Designing a nanobody against a GCN5-related N-acetyltransferase

The target is a GCN5-related N-acetyltransferase from Burkholderiaceae.

Target sequence: MPEPQTITLRSATSHDAELVARLHTLSWQNAYSHILPAAYLSDEAPTEHASRWRRYFDRNEAEWGLVLIAESDGAPIGFVSAERPVDSALGVLLDCLHVLPAYHGSGIGKRMIEAVRAWTRNIGVDKVHLLVLEGNVRAIGFYEHNGWRLAGVETSVIGGAEVAVRTYVIEA

Starting nanobody, numbered sequentially along the chain: EVQLVESGGGLVQAGESLRLSCAASGSIYFIRAWGWYRQPPGKQREGVAAIKRSGKTEYAESVKGRFAISKANAKNTVYLQMNSLRPEDTAVYYCKVLLWDDDYWGQGTQVTVSS

Predicted structure:
């Protein structure tokens, strides 16, 4: 298990689209192997994540949300993304929070959440929400331990599979 | 790839009802908002109705009280119930979905209301 010497957070640029997509896919493959179809995770998700992050960074930079990359000694180990509100009732969407398994428990997840909360306050918004799949026990425990409150449960379809999705909310 | 398929359009008489559906397929685990837009003959596309993830709805003034937008998250589907249709509602109707950072549009479905 690598021990972090120094973990830094840096802003992503358009040159990071491929990196962010790979981190996103790796995290899903590790976390969702028992929740989402294996064929979807192996055959479709990589292409979908690559396309989505390419499109994201092709937007006008003024329209970007927040994307921060966590690095240990220059090596990427995770990232966080958040999107500006489209619904004032829910506030900022914390879209992705992904940390490589070797760095779970290092505190970097909490640091990234705090960065999102600070950014949310700076743009004048008072709430952050996120979505988590019902079977993601580790993430659910992490969010509830860190003060997130359950705001709803909905059914969604991902990769052709019907899954329950929890919405959690926290004050910025 | 996200794909949107509209259905439910057609030819109806004034005063009748139609229900439009728009099913999103592909890798969709989160939809932030849905919308219905329409393009009347010879006019620009205009907004008709929207529903946010929270359930909040918005309507164009010309359709308030006659149209109702709803969603079925388990099916990644949005609906537009159109009651008391009028000839001026004749248009191609498009659904739009907002995912995390981008809009996706359907191909459109024709609604024609005869007097």
């Amino acid at each position: 298990m690598p021990e972090p010497q120094t973990i830094t957070l840096r802003s992503a640029t358009s040159h990071d689209a491929e990196l962010v997509a790979r981190l996103h896919t790796l995290s899903w493959q590790n976390a969702y192997s028992h929740i989402l179809p294996a064929a979807y995770l192996s055959d479709e998700a990589p292409t979908e994540h690559a396309s989505r992050w390419r499109r994201y960074f092709d937007r006008n930079e003024a329209e970007w949300g927040l994307v921060l990359i966590a690095e240990s000694d220059g090596a990427p180990i995770g990232f966080v993304s958040a999107e500006r509100p489209v619904d004032s009732a829910l506030g900022v969407l914390l879209d992705c929070l992904h940390v490589l398994p070797a760095y779970h428990g290092s505190g970097i997840g909490k640091r990234m959440i705090e960065a999102v909360r600070a950014w949310t306050r700076n743009i004048g918004v008072d709430k952050v929400h996120l979505l988590v799949l019902e079977g993601n026990v580790r993430a659910i425990g992490f969010y509830e331990h860190n003060g997130w409150r359950l705001a709803g449960v909905e059914t969604s379809v991902i990769g052709g599979a019907e899954v329950a999705v929890r919405t959690y909310v926290i004050e910025a | 790839e996200v794909q949107l398929v509209e259905s439910g359009g057609g030819l109806v008489q004034a005063g009748e009802s139609l229900r439009l559906s728009c099913a999103a397929s592909g890798s969709i685990y989160f939809i932030r908002a849905w919308g219905w837009y329409r393009q009347p003959p010879g006019k620009q596309r205009e907004g008709v109705a929207a529903i946010k993830r929270s359930g909040k709805t918005e309507y164009a003034e010309s359709v308030k009280g006659r149209f109702a937008i709803s969603k079925a998250n388990a099916k990644n589907t949005v609906y537009l119930q159109m009651n008391s249709l009028r000839p001026e509602d004749t248009a191609v109707y498009y659904c739009k979905v907002l995912l995390w950072d981008d809009d996706y549009w359907g191909q459109g479905t024709q609604v024609t209301v005869s007097s």

Every structure and binding effect described here is a computational prediction, not a measurement.

1. The first candidate changes binder Leu99 to Asp in CDR3, where the leucine makes no lasting contact with the target. Carrying this change, the binder is predicted to be greatly impaired in binding, and the starting sequence remains the working design. No reliable bound structure emerges, so contacts cannot explain the loss. The leucine may support the loop's shape in a way that a charged residue cannot.

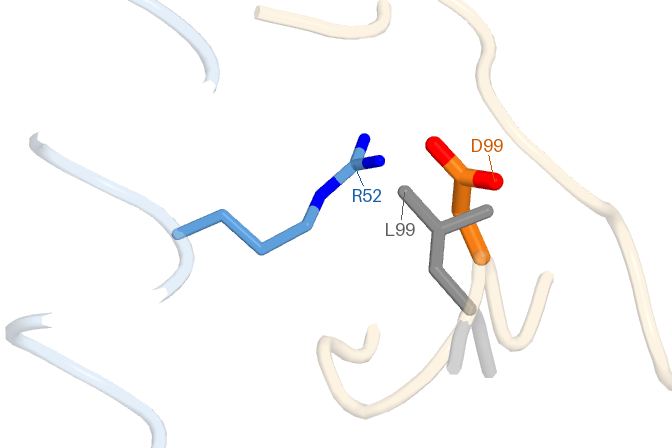
Leu99 to Asp near target Arg52, with the old side chain gray, the new one orange and the target blue. These views use one predicted model apiece and draw its polar contacts as dashes; the text counts only contacts that most of the models share.

2. Binder Asp101 to Tyr replaces a CDR3 residue that lies against target Tyr56, holds target Arg59 by a salt bridge and a backbone hydrogen bond, and sits near the target's like-charged Glu83. The substitution is neutral for predicted affinity and is not kept. The tyrosine rests on target Arg55, Tyr56 and Arg59 and hydrogen-bonds to the backbone of target Arg52 and Tyr56, perhaps offsetting the lost bridge.

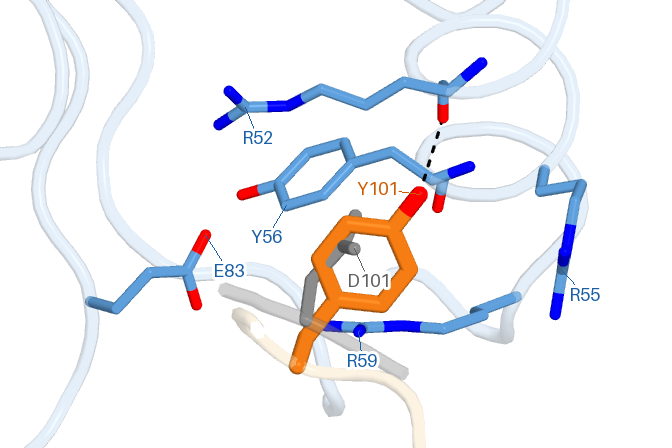
Asp101 to Tyr among target Arg52, Arg55, Tyr56, Arg59 and Glu83.

3. Binder Ser54 to Asn alters a CDR2 residue that hydrogen-bonds to target Asp87 through both backbone and side chain. This candidate is predicted to bind far more weakly than the working design and is dropped. Its placement on the target is uncertain, but the larger amide may not fit where serine does.

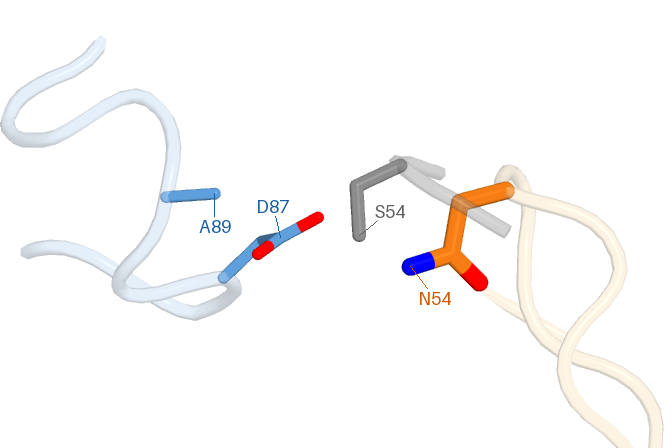
Ser54 to Asn beside target Asp87 and Ala89.

4. Binder Ile28 to Tyr enlarges a CDR1 residue that only grazes target Ser156, Val157 and Ile158. The computed binding verdict is neutral, and isoleucine stays. The tyrosine leans on target Val157, their backbones share a hydrogen bond, and binder Asn73 settles against target Glu154. These added contacts bring no evident benefit.

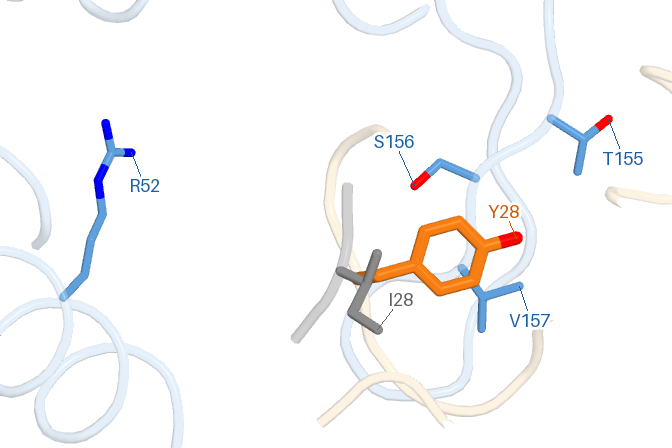
Ile28 to Tyr with target Thr155, Ser156 and Val157.

5. Binder Asp101 to Glu lengthens the acid that touches target Tyr56 and pairs with target Arg59. The change yields a binder predicted to be equivalent to the working design and is not adopted. The glutamate touches target Arg59 and Glu83 without a salt bridge, while binder Lys71 gains one with target Glu154, possibly in compensation.

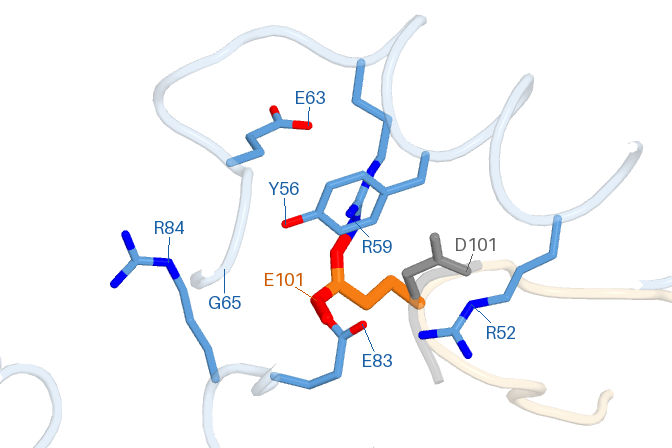
Asp101 to Glu with target Tyr56, Arg59 and Glu83.

6. This candidate combines binder Ser27 to Tyr, Arg32 to Thr and Asp101 to Tyr. In CDR1, Ser27 touches target Tyr40 and hydrogen-bonds to target Glu48, while Arg32 bonds to the backbone of target Arg84 and lies across target Val86 and Leu93. Asp101 pairs with target Arg59. For this variant, predicted binding strength shrinks, and nothing is kept. With no dependable model of the complex, the loss of Arg32's contacts is only a possible cause.

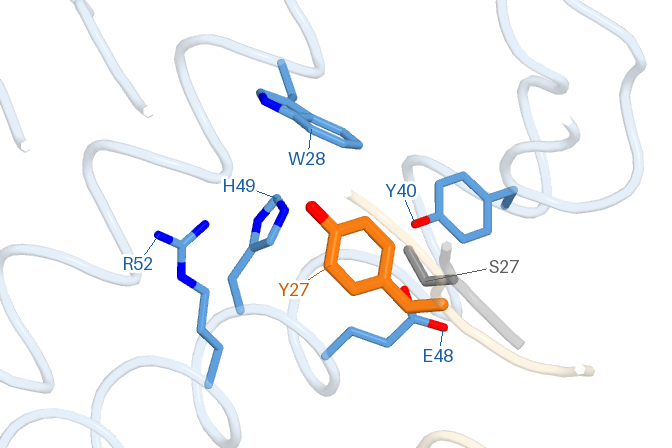
Ser27 to Tyr with target Trp28, Tyr40 and Glu48.

7. Binder Ser27 to Tyr now comes alone, replacing the serine beside target Tyr40 and Glu48. Carrying it, the binder is unchanged in predicted binding, so serine stays. The tyrosine touches target Glu48 without the hydrogen bond. Since both tyrosines of candidate 6 are tolerated singly, its loss probably stems from Arg32 to Thr or from the combination.

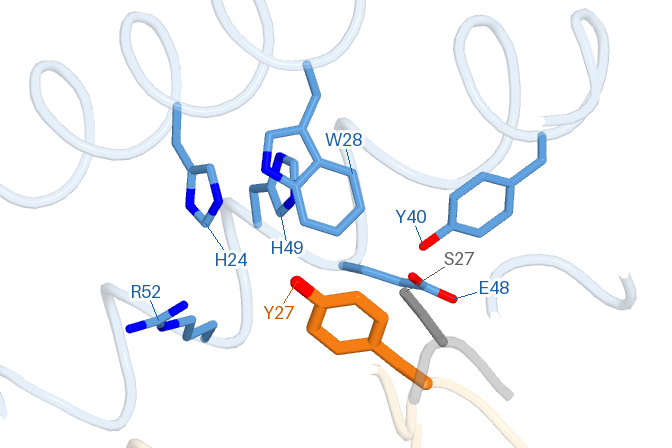
Ser27 to Tyr with target His24, Tyr40, Glu48 and His49.

8. Binder Trp100 to Arg replaces a CDR3 ring that rests on target His24, Arg52 and Asp95. The substitution enhances predicted affinity and enters the working design. The arginine forms a salt bridge with target Asp95, despite lying near the target's positive Arg52. Binder Asp101 also gains a bridge to target Arg52 and contact with target Glu83. This charged patch plausibly suits a flexible, polar side chain better than a bulky ring.

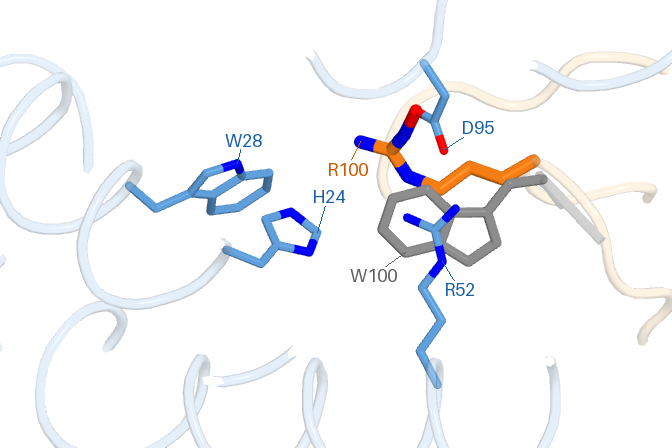
Trp100 to Arg among target His24, Trp28, Arg52 and Asp95.

9. Binder Tyr29 to Met, Leu98 to Trp and Asp101 to Ser come together. Tyr29 in CDR1 touches target Trp28 and Ile158, Leu98 in CDR3 touches target Val86, and Asp101 bridges target Arg52 and Arg59. The computed binding verdict is unfavorable, and the set is discarded. Met29 and Trp98 retain the old partners, while Ser101 loses both salt bridges. Lost charge pairing or poorer fit could be responsible, but no change is isolated.

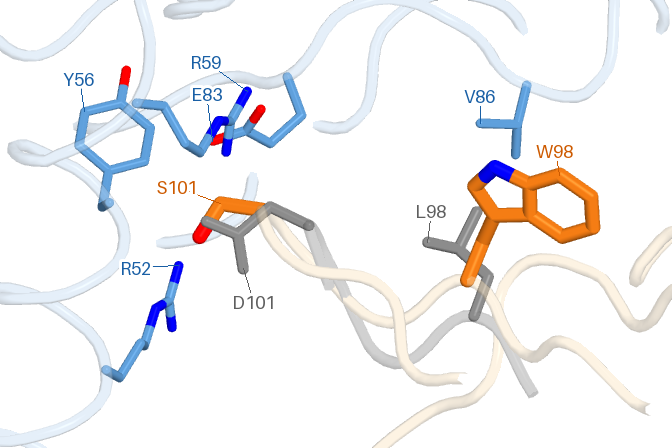
Asp101 to Ser and Leu98 to Trp with target Arg52, Tyr56, Arg59 and Val86.

10. Binder Arg53 to Tyr replaces a CDR2 residue that lies on target Leu131 and forms a salt bridge with target Glu154. The change yields a binder expected to match the working design, and arginine remains. The ring still meets target Leu131, and binder Ser54 and Lys56 gain hydrogen bonds to target Asp87 and Ser88, respectively. The bridge therefore seems replaceable.

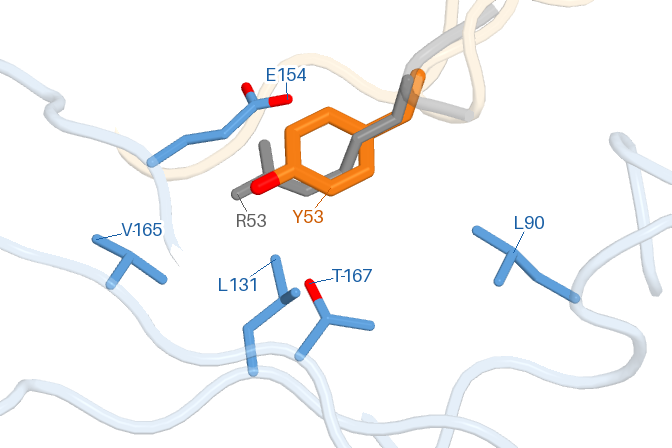
Arg53 to Tyr with target Leu131, Glu154 and Val165.

11. This candidate pairs binder Lys52 to Tyr in CDR2 with Asp102 to Glu in CDR3. The lysine bonds to the backbone of target Val86 and touches target Asp87, and the aspartate pairs with target Arg55. Predicted binding strength grows, and both changes are carried forward. Tyr52 lies against target Val86 and Asp87, while Glu102 keeps the salt bridge and adds packing against target Arg55. Fuller contact at either site could explain the gain.

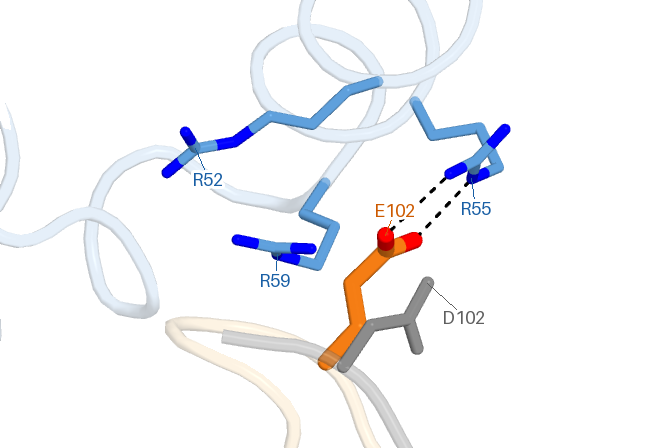
Asp102 to Glu with target Arg52, Arg55 and Arg59.

12. The next changes are binder Tyr29 to Ser, Asp101 to Gln and Tyr104 to Arg. Tyr29 meets target Trp28 and Ile158, Asp101 pairs with target Arg52 and Arg59, and Tyr104 in CDR3 hydrogen-bonds to target Arg55. Carrying all three, the binder is impaired in predicted binding, and none is retained. Ser29 trades its packing for a backbone hydrogen bond to target Ser156, Gln101 trades its bridges for a hydrogen bond to target Glu83, and Arg104 brings positive charge beside target Arg55. Any of these could contribute.

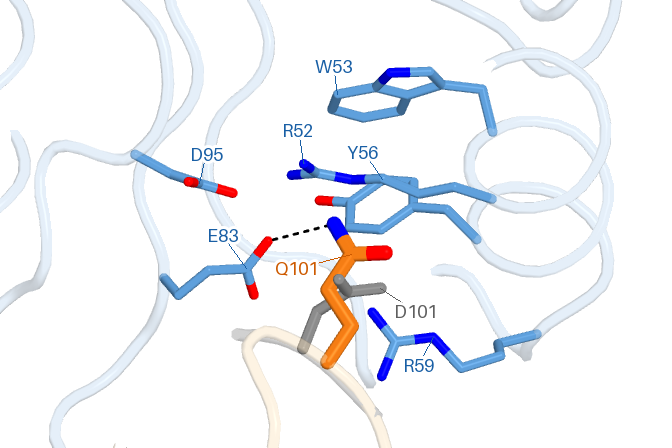
Asp101 to Gln with target Arg52, Tyr56, Arg59 and Glu83.

13. Binder Leu98 to Ile reshapes the side chain touching target Val86. The substitution enhances predicted affinity and joins the working design. Isoleucine meets the same valine, while binder Arg53 gains packing on target Glu154 and binder Glu102 gains a bridge to target Arg59. Binder Arg100 loses its bridge to target Asp95, which thus appears dispensable. Branching closer to the backbone may seat the loop more favorably.

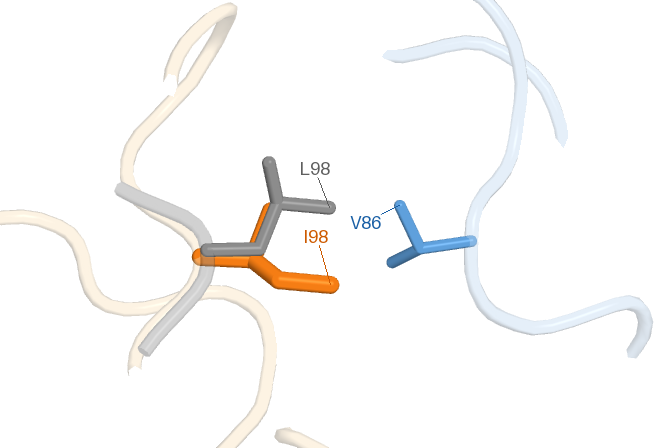
Leu98 to Ile beside target Val86.

14. This candidate combines binder Arg53 to Phe, Asp101 to Gly and Tyr104 to Trp. Arg53 touches target Leu90 and Leu131 and pairs with target Glu154, Asp101 bridges target Arg52 and Arg59, and Tyr104 bonds to target Arg55. It is predicted to bind more strongly than the working design and replaces it. Phe53 covers target Leu131, Glu154 and Val165, Gly101 makes a backbone hydrogen bond to target Arg59, and Trp104 lies against target Arg55. Added aromatic packing and removal of an acid near target Glu83 may outweigh the lost bridges, though the credit cannot be divided.

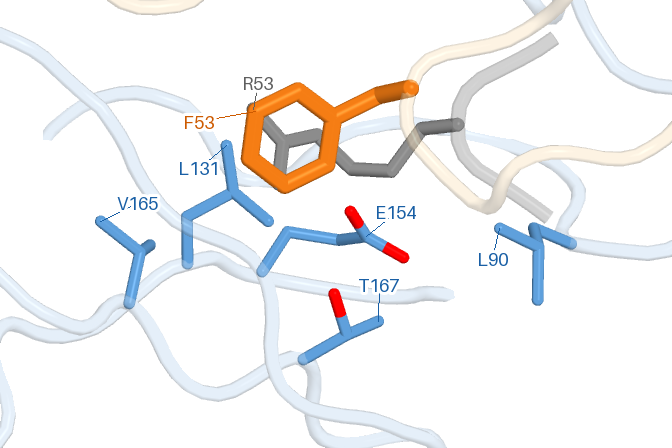
Arg53 to Phe with target Leu90, Leu131, Glu154 and Val165.

15. Binder Tyr52 to Phe removes the hydroxyl from the ring on target Val86 and Asp87. The computed binding verdict is neutral, and tyrosine stays. Phenylalanine keeps both partners, suggesting that the ring does the work here.

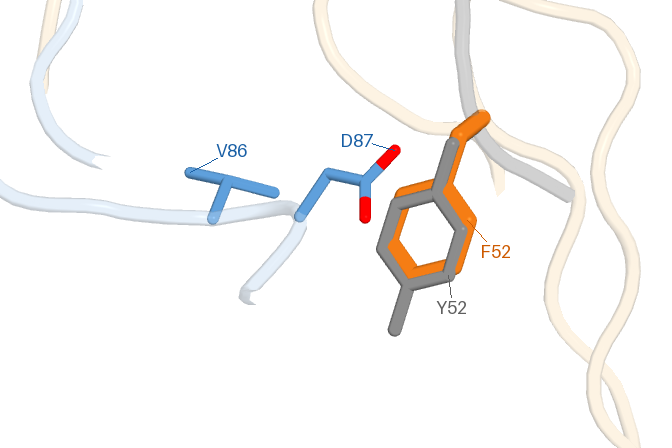
Tyr52 to Phe beside target Val86 and Asp87.

16. Binder Ile98 to Leu and Glu102 to Asp restore two starting residues. Ile98 touches target Val86, while Glu102 pairs with target Arg55 and rests on target Arg59. Together the changes yield a binder predicted to be much looser, and they are rejected. The valine contact and the bridge survive, but Asp102 does not reach target Arg59, and binder Tyr29 and Phe30 lose touch with target Ile158 and Ser156, respectively. Binder Arg100 regains its bridge to target Asp95 without rescuing the design. Small differences in CDR3 may shift how the whole nanobody sits.

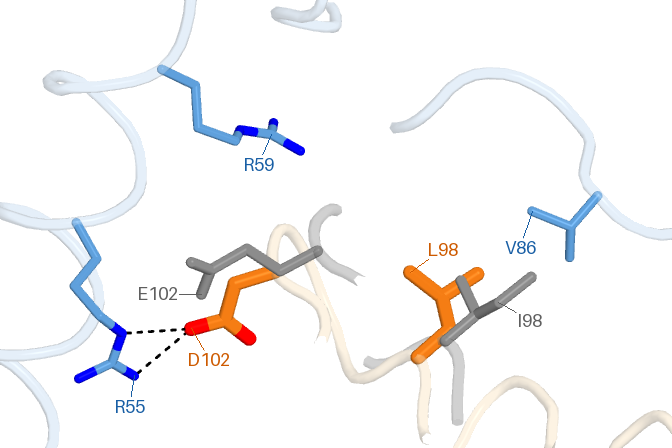
Glu102 to Asp and Ile98 to Leu with target Arg55, Arg59 and Val86.

17. Binder Tyr29 to Phe removes the hydroxyl from the ring touching target Trp28 and Ile158. For this variant, predicted binding strength shrinks, so tyrosine is retained. Phenylalanine keeps only target Trp28, and binder Phe30 loses target Ser156, although binder Arg100 again pairs with target Asp95. No hydrogen bond is evident for the hydroxyl, but it may help position CDR1 against the target strand.

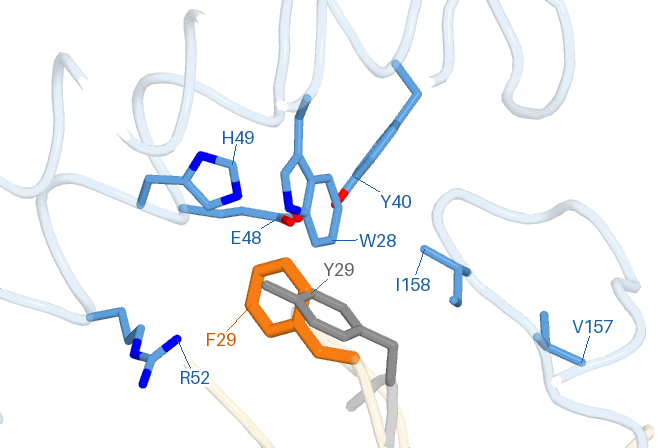
Tyr29 to Phe with target Trp28, Tyr40 and Ile158.

18. Binder Tyr29 to Val, Arg32 to Gln and Phe53 to Thr come together. Tyr29 spans target Trp28 and Ile158, Arg32 bonds to the backbone of target Arg84, and Phe53 covers target Leu131, Glu154 and Val165. Carrying these changes, the binder is impaired in predicted binding, and the working design stands. Val29 reaches only target Trp28, Gln32 keeps its packing but loses the hydrogen bond, and Thr53 touches only target Leu90. The shorter side chains probably give up more than new CDR2 hydrogen bonds to target Asp87 and Ser88 return.

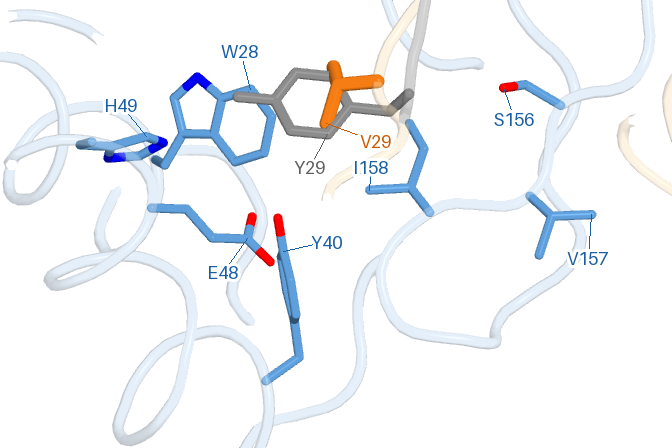
Tyr29 to Val with target Trp28, Ser156 and Ile158.

The best design overall is candidate 14, predicted to bind far more strongly than the start, with a confidently modelled interface. It carries Lys52 to Tyr, Arg53 to Phe, Leu98 to Ile, Trp100 to Arg, Asp101 to Gly, Asp102 to Glu and Tyr104 to Trp.

Final sequence: EVQLVESGGGLVQAGESLRLSCAASGSIYFIRAWGWYRQPPGKQREGVAAIYFSGKTEYAESVKGRFAISKANAKNTVYLQMNSLRPEDTAVYYCKVILRGEDWWGQGTQVTVSS

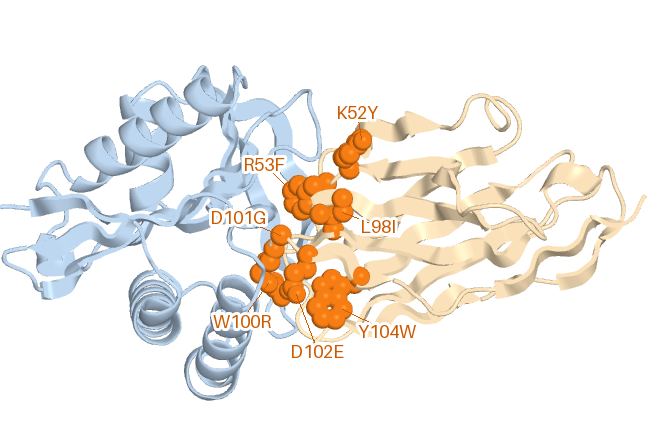
The final complex, with the target pale blue, the binder pale orange and side chains that differ from the start as orange spheres.

The predictions favor aromatic side chains over the target's hydrophobic strand residues. Binder Tyr29 links target Ile158 with the helical Trp28, while binder Phe30 and Phe53 cover target Leu131 and Val165. Around the target loop from Arg84 to Asp87, they favor a binder with a long hydrogen-bond donor at Arg32, a ring at position 52, a small Ser54 and a branched Ile98. Facing the target's Arg52, Arg55 and Arg59, they favor binder Arg100 over tryptophan, together with Gly101, the longer acid Glu102 and Trp104. Support for positions 52, 53, 101, 102 and 104 comes largely from combined changes, and binder positions 27, 28 and 101 accept tyrosine without gain.

On the binder, the predictions argue against Asp at 99, Asn at 54, Phe at 29, and Leu98 paired with Asp102. Less directly, they also discourage smaller side chains at 29 or 32 and a positive charge at 104 beside target Arg55.